# An antibody on a hydrogenase chaperone: what each mutation teaches

The target is a HypC/HybG/HupF family hydrogenase formation chaperone from a Patescibacteria group bacterium, a small protein from a family that helps hydrogenase enzymes mature. The sequence shown may be one domain of it.

Target sequence: MCVTFPGKIISKKGMTAVVESNGRKVEIKIDAVPDVKKEDWILVYGDLALKRMSKKEAEETIKILSND

The binder is an antibody Fv, a heavy and a light variable domain, written here with the prefixes H: and L:. Numbers simply count along each chain shown, not in an antibody scheme. Residues without a prefix belong to the target.

Starting design: VH: QVQLVQSGAEVKKPGASVKVSCKASGYTYPKLLYSWVRQAPGQGIEWMGWIEQDEGETNYAQKVQGRVTMTTDRSTSTAYMDLRSLRSDDTAVYYCARGWYFRVEDILIANPMAVWGQGTTVTVSS VL: DVVMTQSPLSLPVTLGQPASISCRSSQSLVDKYGINLLNWFQQRPGQSPRRLIYKASNRASGVPDRFSGSGSGTDFTLKISRVEAEDVGFYYCMQDLQSPWTFGGGTKVEIK

Modelled complex:
């Protein structure tokens, strides 16, 4: 699992969320983006959600990560 | 996949300039980060700076500030490093290395130097 | 500038045995998000450098799993679990926390 990756919000509880990336589910902290919703794409860095991403940006990033 | 091919070796006299090119093949991405380093004969690696492709922002090592210009040409997938006022201690192998970045607010979060060019030998002698 | 100090400078190893390289920084490499900004590169004789490890412990694509990185703050280690002949060369750590990005002085790994 890369340290920097796009994740899609599956569920949210308080200031944590579960995201899906490449078929895997990871729990992350969403303090920086508390208003994210299910199906939103976010940039994950370590165990933190740093910002929202468009679906297009997320797909482009996945291409880079699959080559790196 | 991704390859970085650099321009050929250069022999220069003190006071001249050199411009090294670094052509990328393979896939592209808007937020690419090109770094330039050099390695003097028998010595370690010295960072010279980076340029990010999207906005053209640069960050140069103070040691070469004022003598270096880094640019990119998106249409040809090529990065350039121009070093002016050459001295004998600029003799080195020059490398480009490509990574990518994200910008969160005003902070650049880098994933640097994932792919490296083959190097360009620059010899400066009188 | 952040000073990066590697040890040992020269590391003779026996094929099939483990090897360990230390990198210490003059200040913490932890960014504001808690991530260590420390990278490891390999330079085989006559070749350009190749990234092995980024963000202290993450193996780059195509790097064999015998390479691992660990450490945090100011102390970092690259380990090769079972040295192979192709592992001969120089190894460098580099920090990308602050400009200028700085490399360690290198560690020469050679078969004895």
């Amino acid at each position: 699992m890369c340290v920097t990756f796009p994740g899609k919000i599956i569920s949210k509880k308080g200031m944590t969320a579960v995201v899906e990336s490449n078929g895997r589910k990871v729990e992350i902290k969403i303090d920086a983006v508390p208003d994210v919703k299910k199906e939103d794409w976010i940039l994950v860095y370590g165990d933190l959600a740093l910002k929202r991403m468009s679906k297009k940006e997320a797909e482009e990033t996945i291409k880079i990560l699959s080559n790196d | 996949q991704v390859q970085l091919v650099q321009s050929g070796a250069e022999v220069k006299k003190p006071g001249a300039s050199v411009k090294v090119s670094c052509k990328a093949s393979g896939y592209t991405y808007p937020k690419l980060l090109y770094s330039w380093v050099r390695q003097a004969p028998g010595q370690g690696i010295e960072w010279m700076g980076w340029i990010e492709q999207d906005e053209g922002e640069t960050n140069y090592a103070q040691k070469v500030q004022g003598r270096v210009t880094m640019t990119t040409d998106r249409s040809t997938s090529t990065a350039y490093m121009d070093l002016r006022s050459l001295r004998s201690d600029d003799t080195a192998v020059y490398y480009c290395a490509r990574g990518w970045y994200f910008r969160v607010e005003d902070i650049l979060i880098a994933n640097p130097m994932a792919v490296w060019g083959q190097g360009t030998t620059v010899t400066v002698s009188s | 500038d952040v000073v990066m100090t590697q040890s040992p400078l020269s590391l003779p190893v026996t094929l099939g045995q483990p090897a360990s390289i230390s990198c210490r920084s003059s200040q913490s490499l932890v960014d504001k998000y808690g991530i260590n900004l420390l990278n490891w590169f390999q330079q085989r004789p006559g070749q350009s450098p190749r990234r092995l490890i980024y963000k202290a412990s993450n193996r780059a694509s195509g790097v064999p799993d015998r390479f691992s990185g660990s450490g945090s703050g100011t102390d970092f280690t690259l380990k090769i679990s079972r040295v192979e002949a192709e592992d001969v060369g120089f190894y460098y750590c580099m920090q990308d926390l602050q400009s200028p990005w700085t490399f360690g002085g290198g560690t020469k790994v050679e078969i004895k």

The structures are models, and every verdict on binding comes from calculation, not from the bench.

The site combines three surfaces. A greasy strand region offers Leu43, Tyr45, Leu48 and Leu50, with Thr4 and Val3 close by. A helix offers Glu60, Thr61, Ile64 and Leu65. Beyond it lies the chain's end, Asn67 and the acidic Asp68. In the starting model, H:Trp100 and H:Phe102 cover strand and helix, L:Tyr33 and L:Ile35 cover the strand region, and L:Arg51 forms a salt bridge with Asp68.

## 1. Tryptophan in place of H:Phe102

This mutation, in CDR-H3, is predicted to destabilize the complex by a large margin, so the starting design remains the running best. H:Phe102 packs against Thr4, Leu43, Met53 and Thr61. With tryptophan, the model no longer settles on a trustworthy arrangement, so its new contacts can't be read. One possible reason is size: the larger ring system may not fit where phenylalanine does.

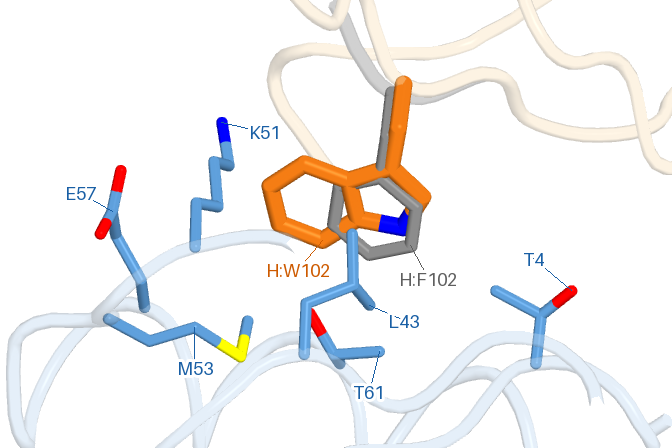
Tryptophan in place of H:Phe102, with the old side chain gray, the new one orange, and the target's Thr4, Leu43, Lys51, Met53, Glu57 and Thr61 blue. The close-ups each come from a single predicted structure, whose polar contacts are dashed; only those that persist from model to model count as bonds in the text.

## 2. Isoleucine in place of L:Tyr33

This CDR-L1 mutant comes out behind in the prediction, and the starting design stays. L:Tyr33 lies over Tyr45, Leu48 and Leu50; isoleucine keeps the first two and loses Leu50. Further off, L:Arg51 loses its salt bridge with Asp68, while H:Tyr29 gains a hydrogen bond to Thr61. Isoleucine lacks both the ring and the hydroxyl of tyrosine, and this mutant alone can't say which is missed.

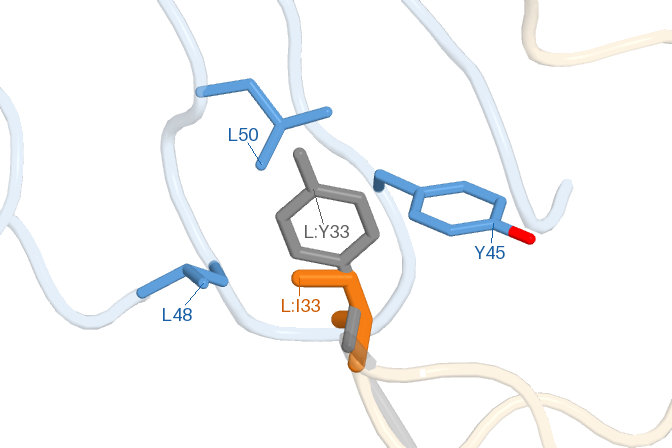
Isoleucine in place of L:Tyr33, near the target's Tyr45, Leu48 and Leu50.

## 3. Arginine in place of H:Val115

This mutation, late in CDR-H3, is predicted to stabilize the complex, and the mutant becomes the running best. H:Val115 has no steady contact with the target. Arginine's side chain reaches the chain's end, with a hydrogen bond to the backbone of Asn67 and a salt bridge with Asp68. L:Arg51 gives up its own salt bridge with Asp68 in this model, so part of the gain is an exchange. The likely reason is charge: a positive side chain suits an acidic neighbor.

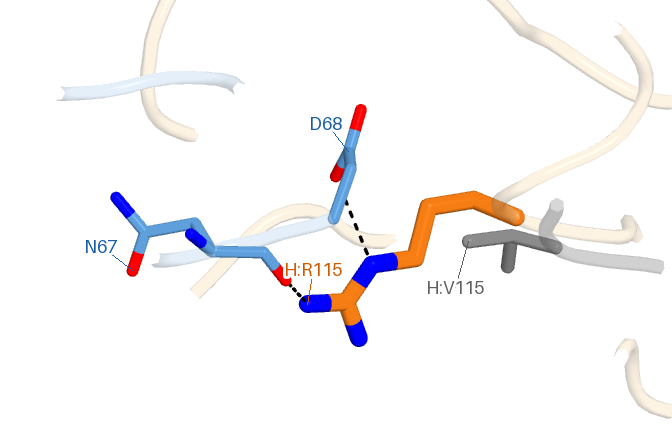
Arginine in place of H:Val115, near the target's Asn67 and Asp68.

## 4. Valine in place of L:Leu97

This CDR-L3 mutation is computed to be favorable, and it joins H:Arg115 in the running best. Neither leucine nor valine touches the target steadily, and no other contact is seen to change. The contacts therefore don't explain the gain. An effect inside the antibody is possible, but nothing here shows one.

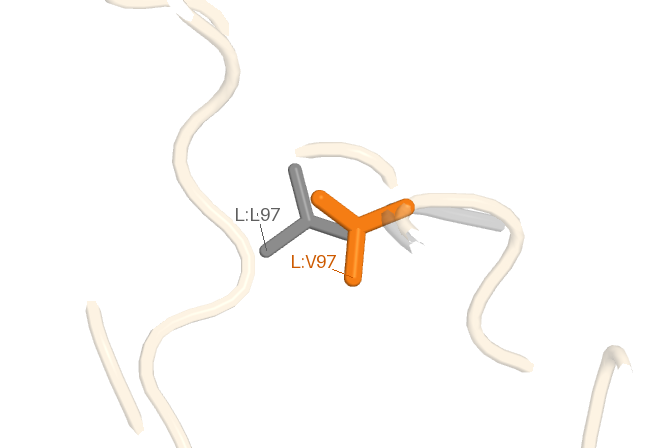
Valine in place of L:Leu97, with no target residue close enough to be drawn.

## 5. Methionine in place of H:Lys31

This CDR-H1 mutant comes out behind in the prediction, so the running best is unchanged. Position 31 makes no steady contact either way. The visible differences are in CDR-H3: H:Phe102 leaves Tyr45 and Leu50 for Thr61, and H:Trp100 lets go of Thr61. Methionine removes a positive charge, but whether that causes the shift is unclear.

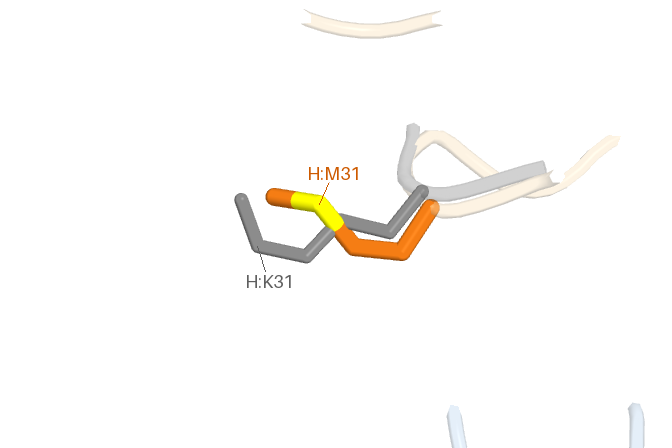
Methionine in place of H:Lys31, with no target residue close enough to be drawn.

## 6. Tyrosine in place of L:Ile35

This CDR-L1 mutation is computed to be strongly unfavorable, and the running best stands. L:Ile35 packs on Val3 and Tyr45. Tyrosine keeps both and adds Gly46, with a hydrogen bond to that glycine's backbone. So the mutant gains local contacts and still loses. Meanwhile H:Phe102 again trades Tyr45 and Leu50 for Thr61. Tyrosine's bulk may cost more here than its new contacts return.

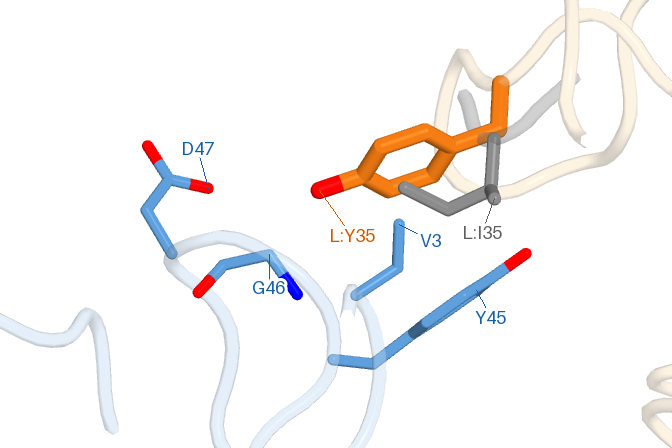
Tyrosine in place of L:Ile35, near the target's Val3, Tyr45, Gly46 and Asp47.

## 7. Phenylalanine in place of L:Tyr33

This mutation returns to a position already tried with isoleucine, and it is predicted to destabilize the complex. The running best keeps its tyrosine. Phenylalanine packs on the same three residues, Tyr45, Leu48 and Leu50, and the ring is still there. What has gone is the hydroxyl, which suggests that its polarity matters, although the model shows no hydrogen bond from it to the target.

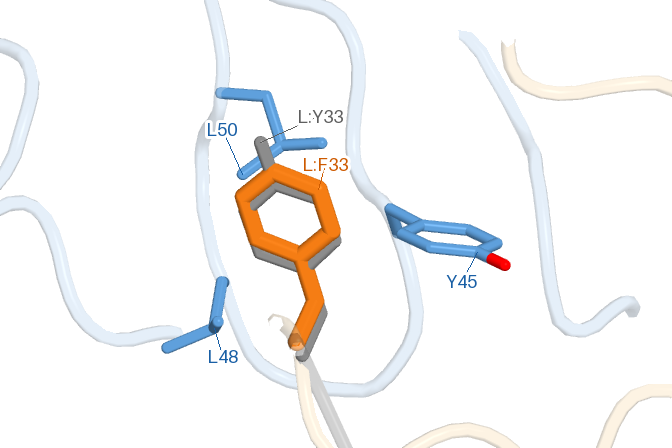
Phenylalanine in place of L:Tyr33, near the target's Tyr45, Leu48 and Leu50.

## 8. Phenylalanine in place of H:Leu32

Here the mutant comes out behind in the prediction, and the running best holds. H:Leu32, in CDR-H1, only grazes Ile64, whereas phenylalanine packs on it properly. The local gain comes with the now familiar change in CDR-H3, where H:Phe102 swaps Tyr45 and Leu50 for Thr61 and H:Trp100 loses Thr61. The larger ring may disturb its surroundings more than it helps.

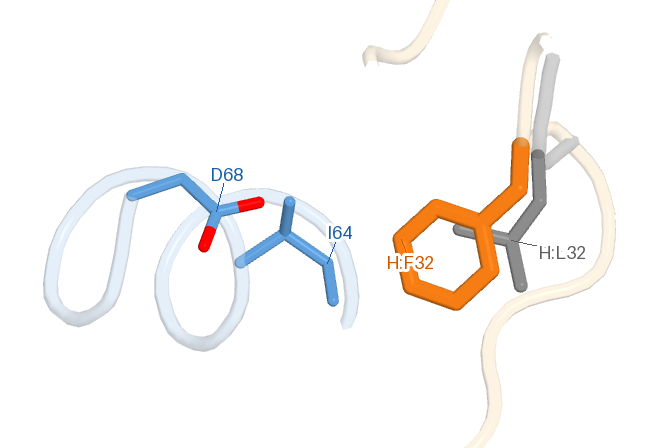
Phenylalanine in place of H:Leu32, near the target's Ile64 and Asp68.

## 9. Methionine in place of H:Trp100

This CDR-H3 mutation is computed to be unfavorable, leaving the running best as it was. H:Trp100 packs on Thr4, Thr61, Ile64 and Leu65. Methionine holds the three helix residues but loses Thr4 on the strand. Elsewhere, H:Tyr27 loses a hydrogen bond to Asp68, and H:Phe102 moves from Tyr45 and Leu50 to Thr61. A slimmer side chain probably can't cover strand and helix together as tryptophan does.

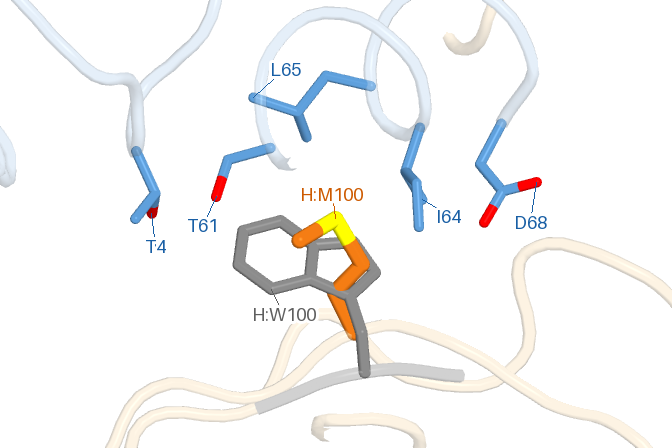
Methionine in place of H:Trp100, near the target's Thr4, Thr61, Ile64, Leu65 and Asp68.

## 10. Isoleucine in place of H:Arg115

With this mutation the arginine gives way to a greasy residue again, and the mutant is predicted to destabilize the complex by a large margin. The running best keeps H:Arg115. Isoleucine makes no steady contact, so the hydrogen bond to the backbone of Asn67 and the salt bridge with Asp68 both vanish. L:Arg51 recovers a salt bridge with Asp68, yet this doesn't make up the loss. As with the original valine, an uncharged side chain can't pair with the acidic residue.

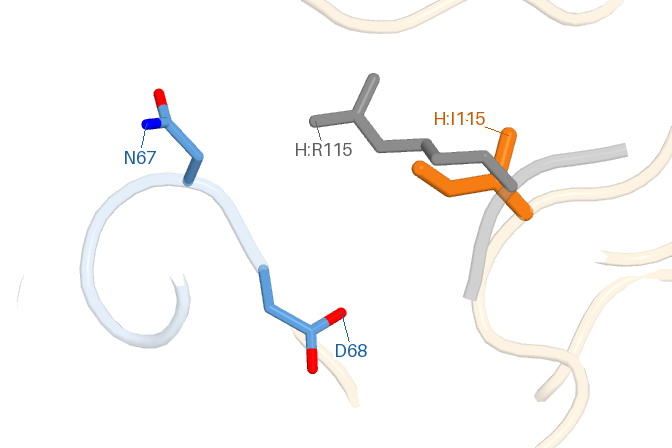
Isoleucine in place of H:Arg115, near the target's Asn67 and Asp68.

## 11. Phenylalanine in place of H:Tyr29

This CDR-H1 mutant comes out ahead in the prediction and becomes the running best, alongside H:Arg115 and L:Val97. H:Tyr29 packs on Glu60 and Ile64 and hydrogen-bonds to Thr61. Phenylalanine gives up that bond but packs on all three. Around Asp68 the partners change: H:Arg98 gains a salt bridge, while H:Arg115 loses its own and H:Tyr27 loses its hydrogen bond. A plain, less polar ring seems to suit this stretch of helix, though the rearrangement at Asp68 may contribute.

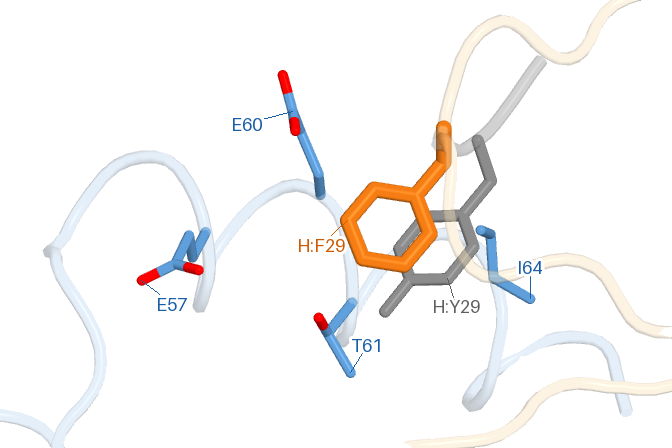
Phenylalanine in place of H:Tyr29, near the target's Glu57, Glu60, Thr61 and Ile64.

## 12. Tyrosine in place of H:Trp100

At this position, tyrosine is computed to be strongly unfavorable, and the running best retains its tryptophan. H:Trp100 now packs on Thr4, Leu43, Thr61 and Leu65. Tyrosine keeps only Leu65 of these and picks up Ile64 and Asp68, so the strand contacts are lost. H:Phe102 also leaves Tyr45 and Leu50. Like methionine, tyrosine loses Thr4, which fits the idea that tryptophan's size is needed; being aromatic isn't enough.

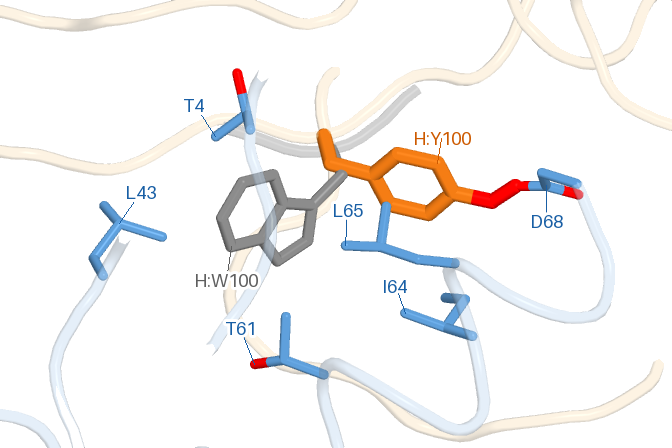
Tyrosine in place of H:Trp100, near the target's Thr4, Leu43, Thr61, Ile64, Leu65 and Asp68.

## 13. Leucine in place of L:Tyr54

This light-chain framework mutation is predicted to destabilize the complex, and the running best stays put. L:Tyr54 makes only a glancing contact with Val3, and leucine makes none. The bigger change is at a distance: H:Phe102 loses Thr4, Tyr45 and Leu50 and turns to Met53 and Thr61. Leucine's smaller size may explain the missing touch, but not clearly the distant shift.

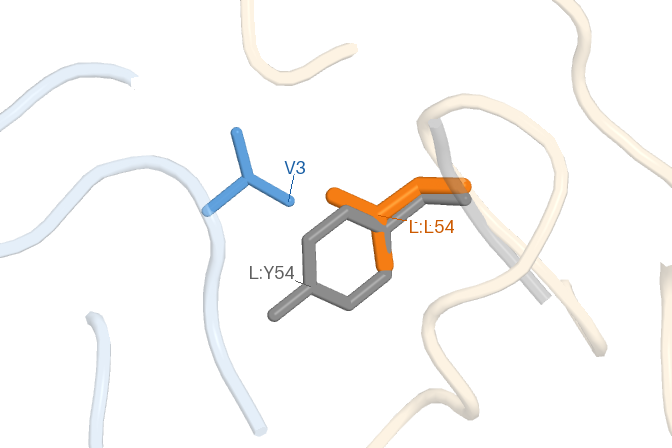
Leucine in place of L:Tyr54, near the target's Val3.

## 14. Leucine in place of L:Tyr33

This mutant comes out behind in the prediction, so L:Tyr33 remains in the running best. Leucine packs on Tyr45, Leu48 and Leu50, just as tyrosine does, so the list of contacts doesn't account for the loss. Isoleucine, phenylalanine and leucine have all now fallen short here, and all three lack the hydroxyl.

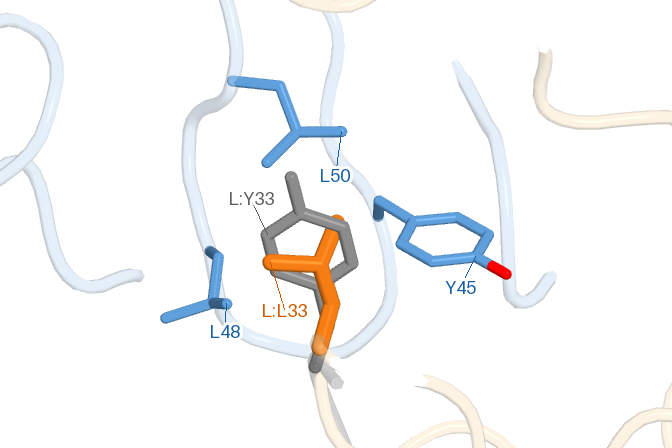
Leucine in place of L:Tyr33, near the target's Tyr45, Leu48 and Leu50.

## 15. Leucine in place of L:Asp31

This CDR-L1 mutation is computed to be strongly unfavorable, and the running best is kept. L:Asp31 packs on Tyr45 and hydrogen-bonds to it. The mutant's model is too uncertain for its contacts to be read. Leucine's side chain can't form hydrogen bonds, which probably explains at least part of the loss.

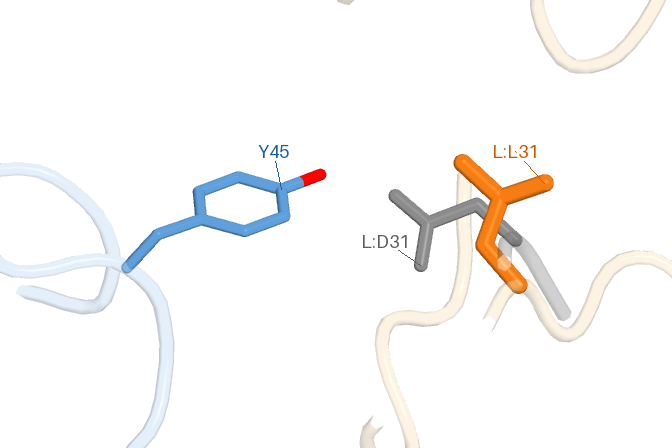
Leucine in place of L:Asp31, laid onto the earlier design's pose, near the target's Tyr45.

## 16. Phenylalanine in place of L:Ile35

This mutation is predicted to destabilize the complex by a large margin, and the running best is unchanged. Phenylalanine keeps Val3 and Tyr45 and adds Gly46, while L:Asp31 loses its packing on Tyr45. Tyrosine fared just as badly here, also with added contacts, so a bulky ring seems to be the shared problem.

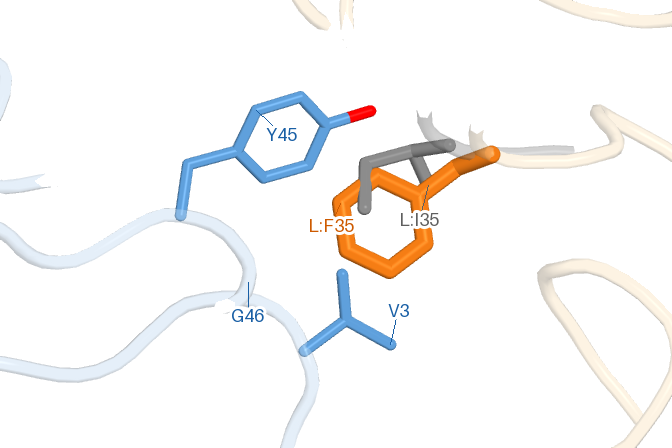
Phenylalanine in place of L:Ile35, near the target's Val3, Tyr45 and Gly46.

## The overall best and what the target wants

The overall best is the mutant from trial 11, which carries H:Arg115, L:Val97 and H:Phe29. Together they are predicted to stabilize the complex by a large margin over the starting design.

Final design: VH: QVQLVQSGAEVKKPGASVKVSCKASGYTFPKLLYSWVRQAPGQGIEWMGWIEQDEGETNYAQKVQGRVTMTTDRSTSTAYMDLRSLRSDDTAVYYCARGWYFRVEDILIANPMARWGQGTTVTVSS VL: DVVMTQSPLSLPVTLGQPASISCRSSQSLVDKYGINLLNWFQQRPGQSPRRLIYKASNRASGVPDRFSGSGSGTDFTLKISRVEAEDVGFYYCMQDVQSPWTFGGGTKVEIK

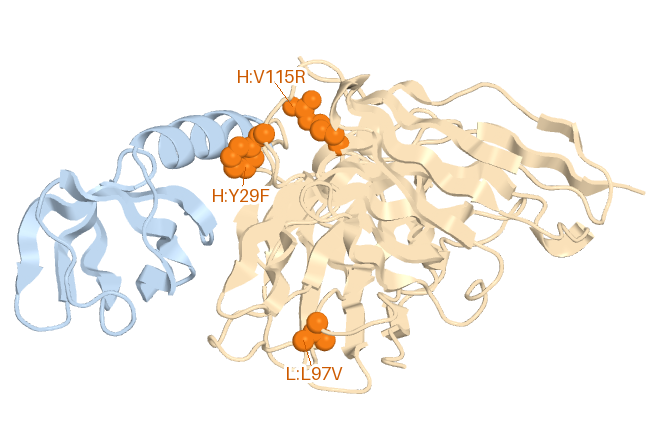
The whole final complex, with the target pale blue, the binder pale orange, and the side chains that differ from the start as orange spheres.

The predictions favor a binder that bridges strand and helix with large, greasy side chains. Tryptophan at H:100 does this best among those tried, and H:Phe102 should not grow to tryptophan. On the helix, phenylalanine at H:29 is preferred to tyrosine.

The strand region is more particular. Around Tyr45, the predictions favor keeping tyrosine at L:33, aspartate at L:31 and isoleucine at L:35, where aromatic rings do badly despite touching more of the target.

At the acidic end, Asp68 calls for positive charge. Arginine at H:115 beats both valine and isoleucine, and in the final model its side chain bonds to the backbone of Asn67 while H:Arg98 pairs with Asp68.

Two cautions remain. More contacts at one position don't guarantee a better complex, as L:Ile35 and H:Leu32 show. And some effects, such as the gain from L:Val97, have no explanation in the contacts, so they are best treated as observations, not rules.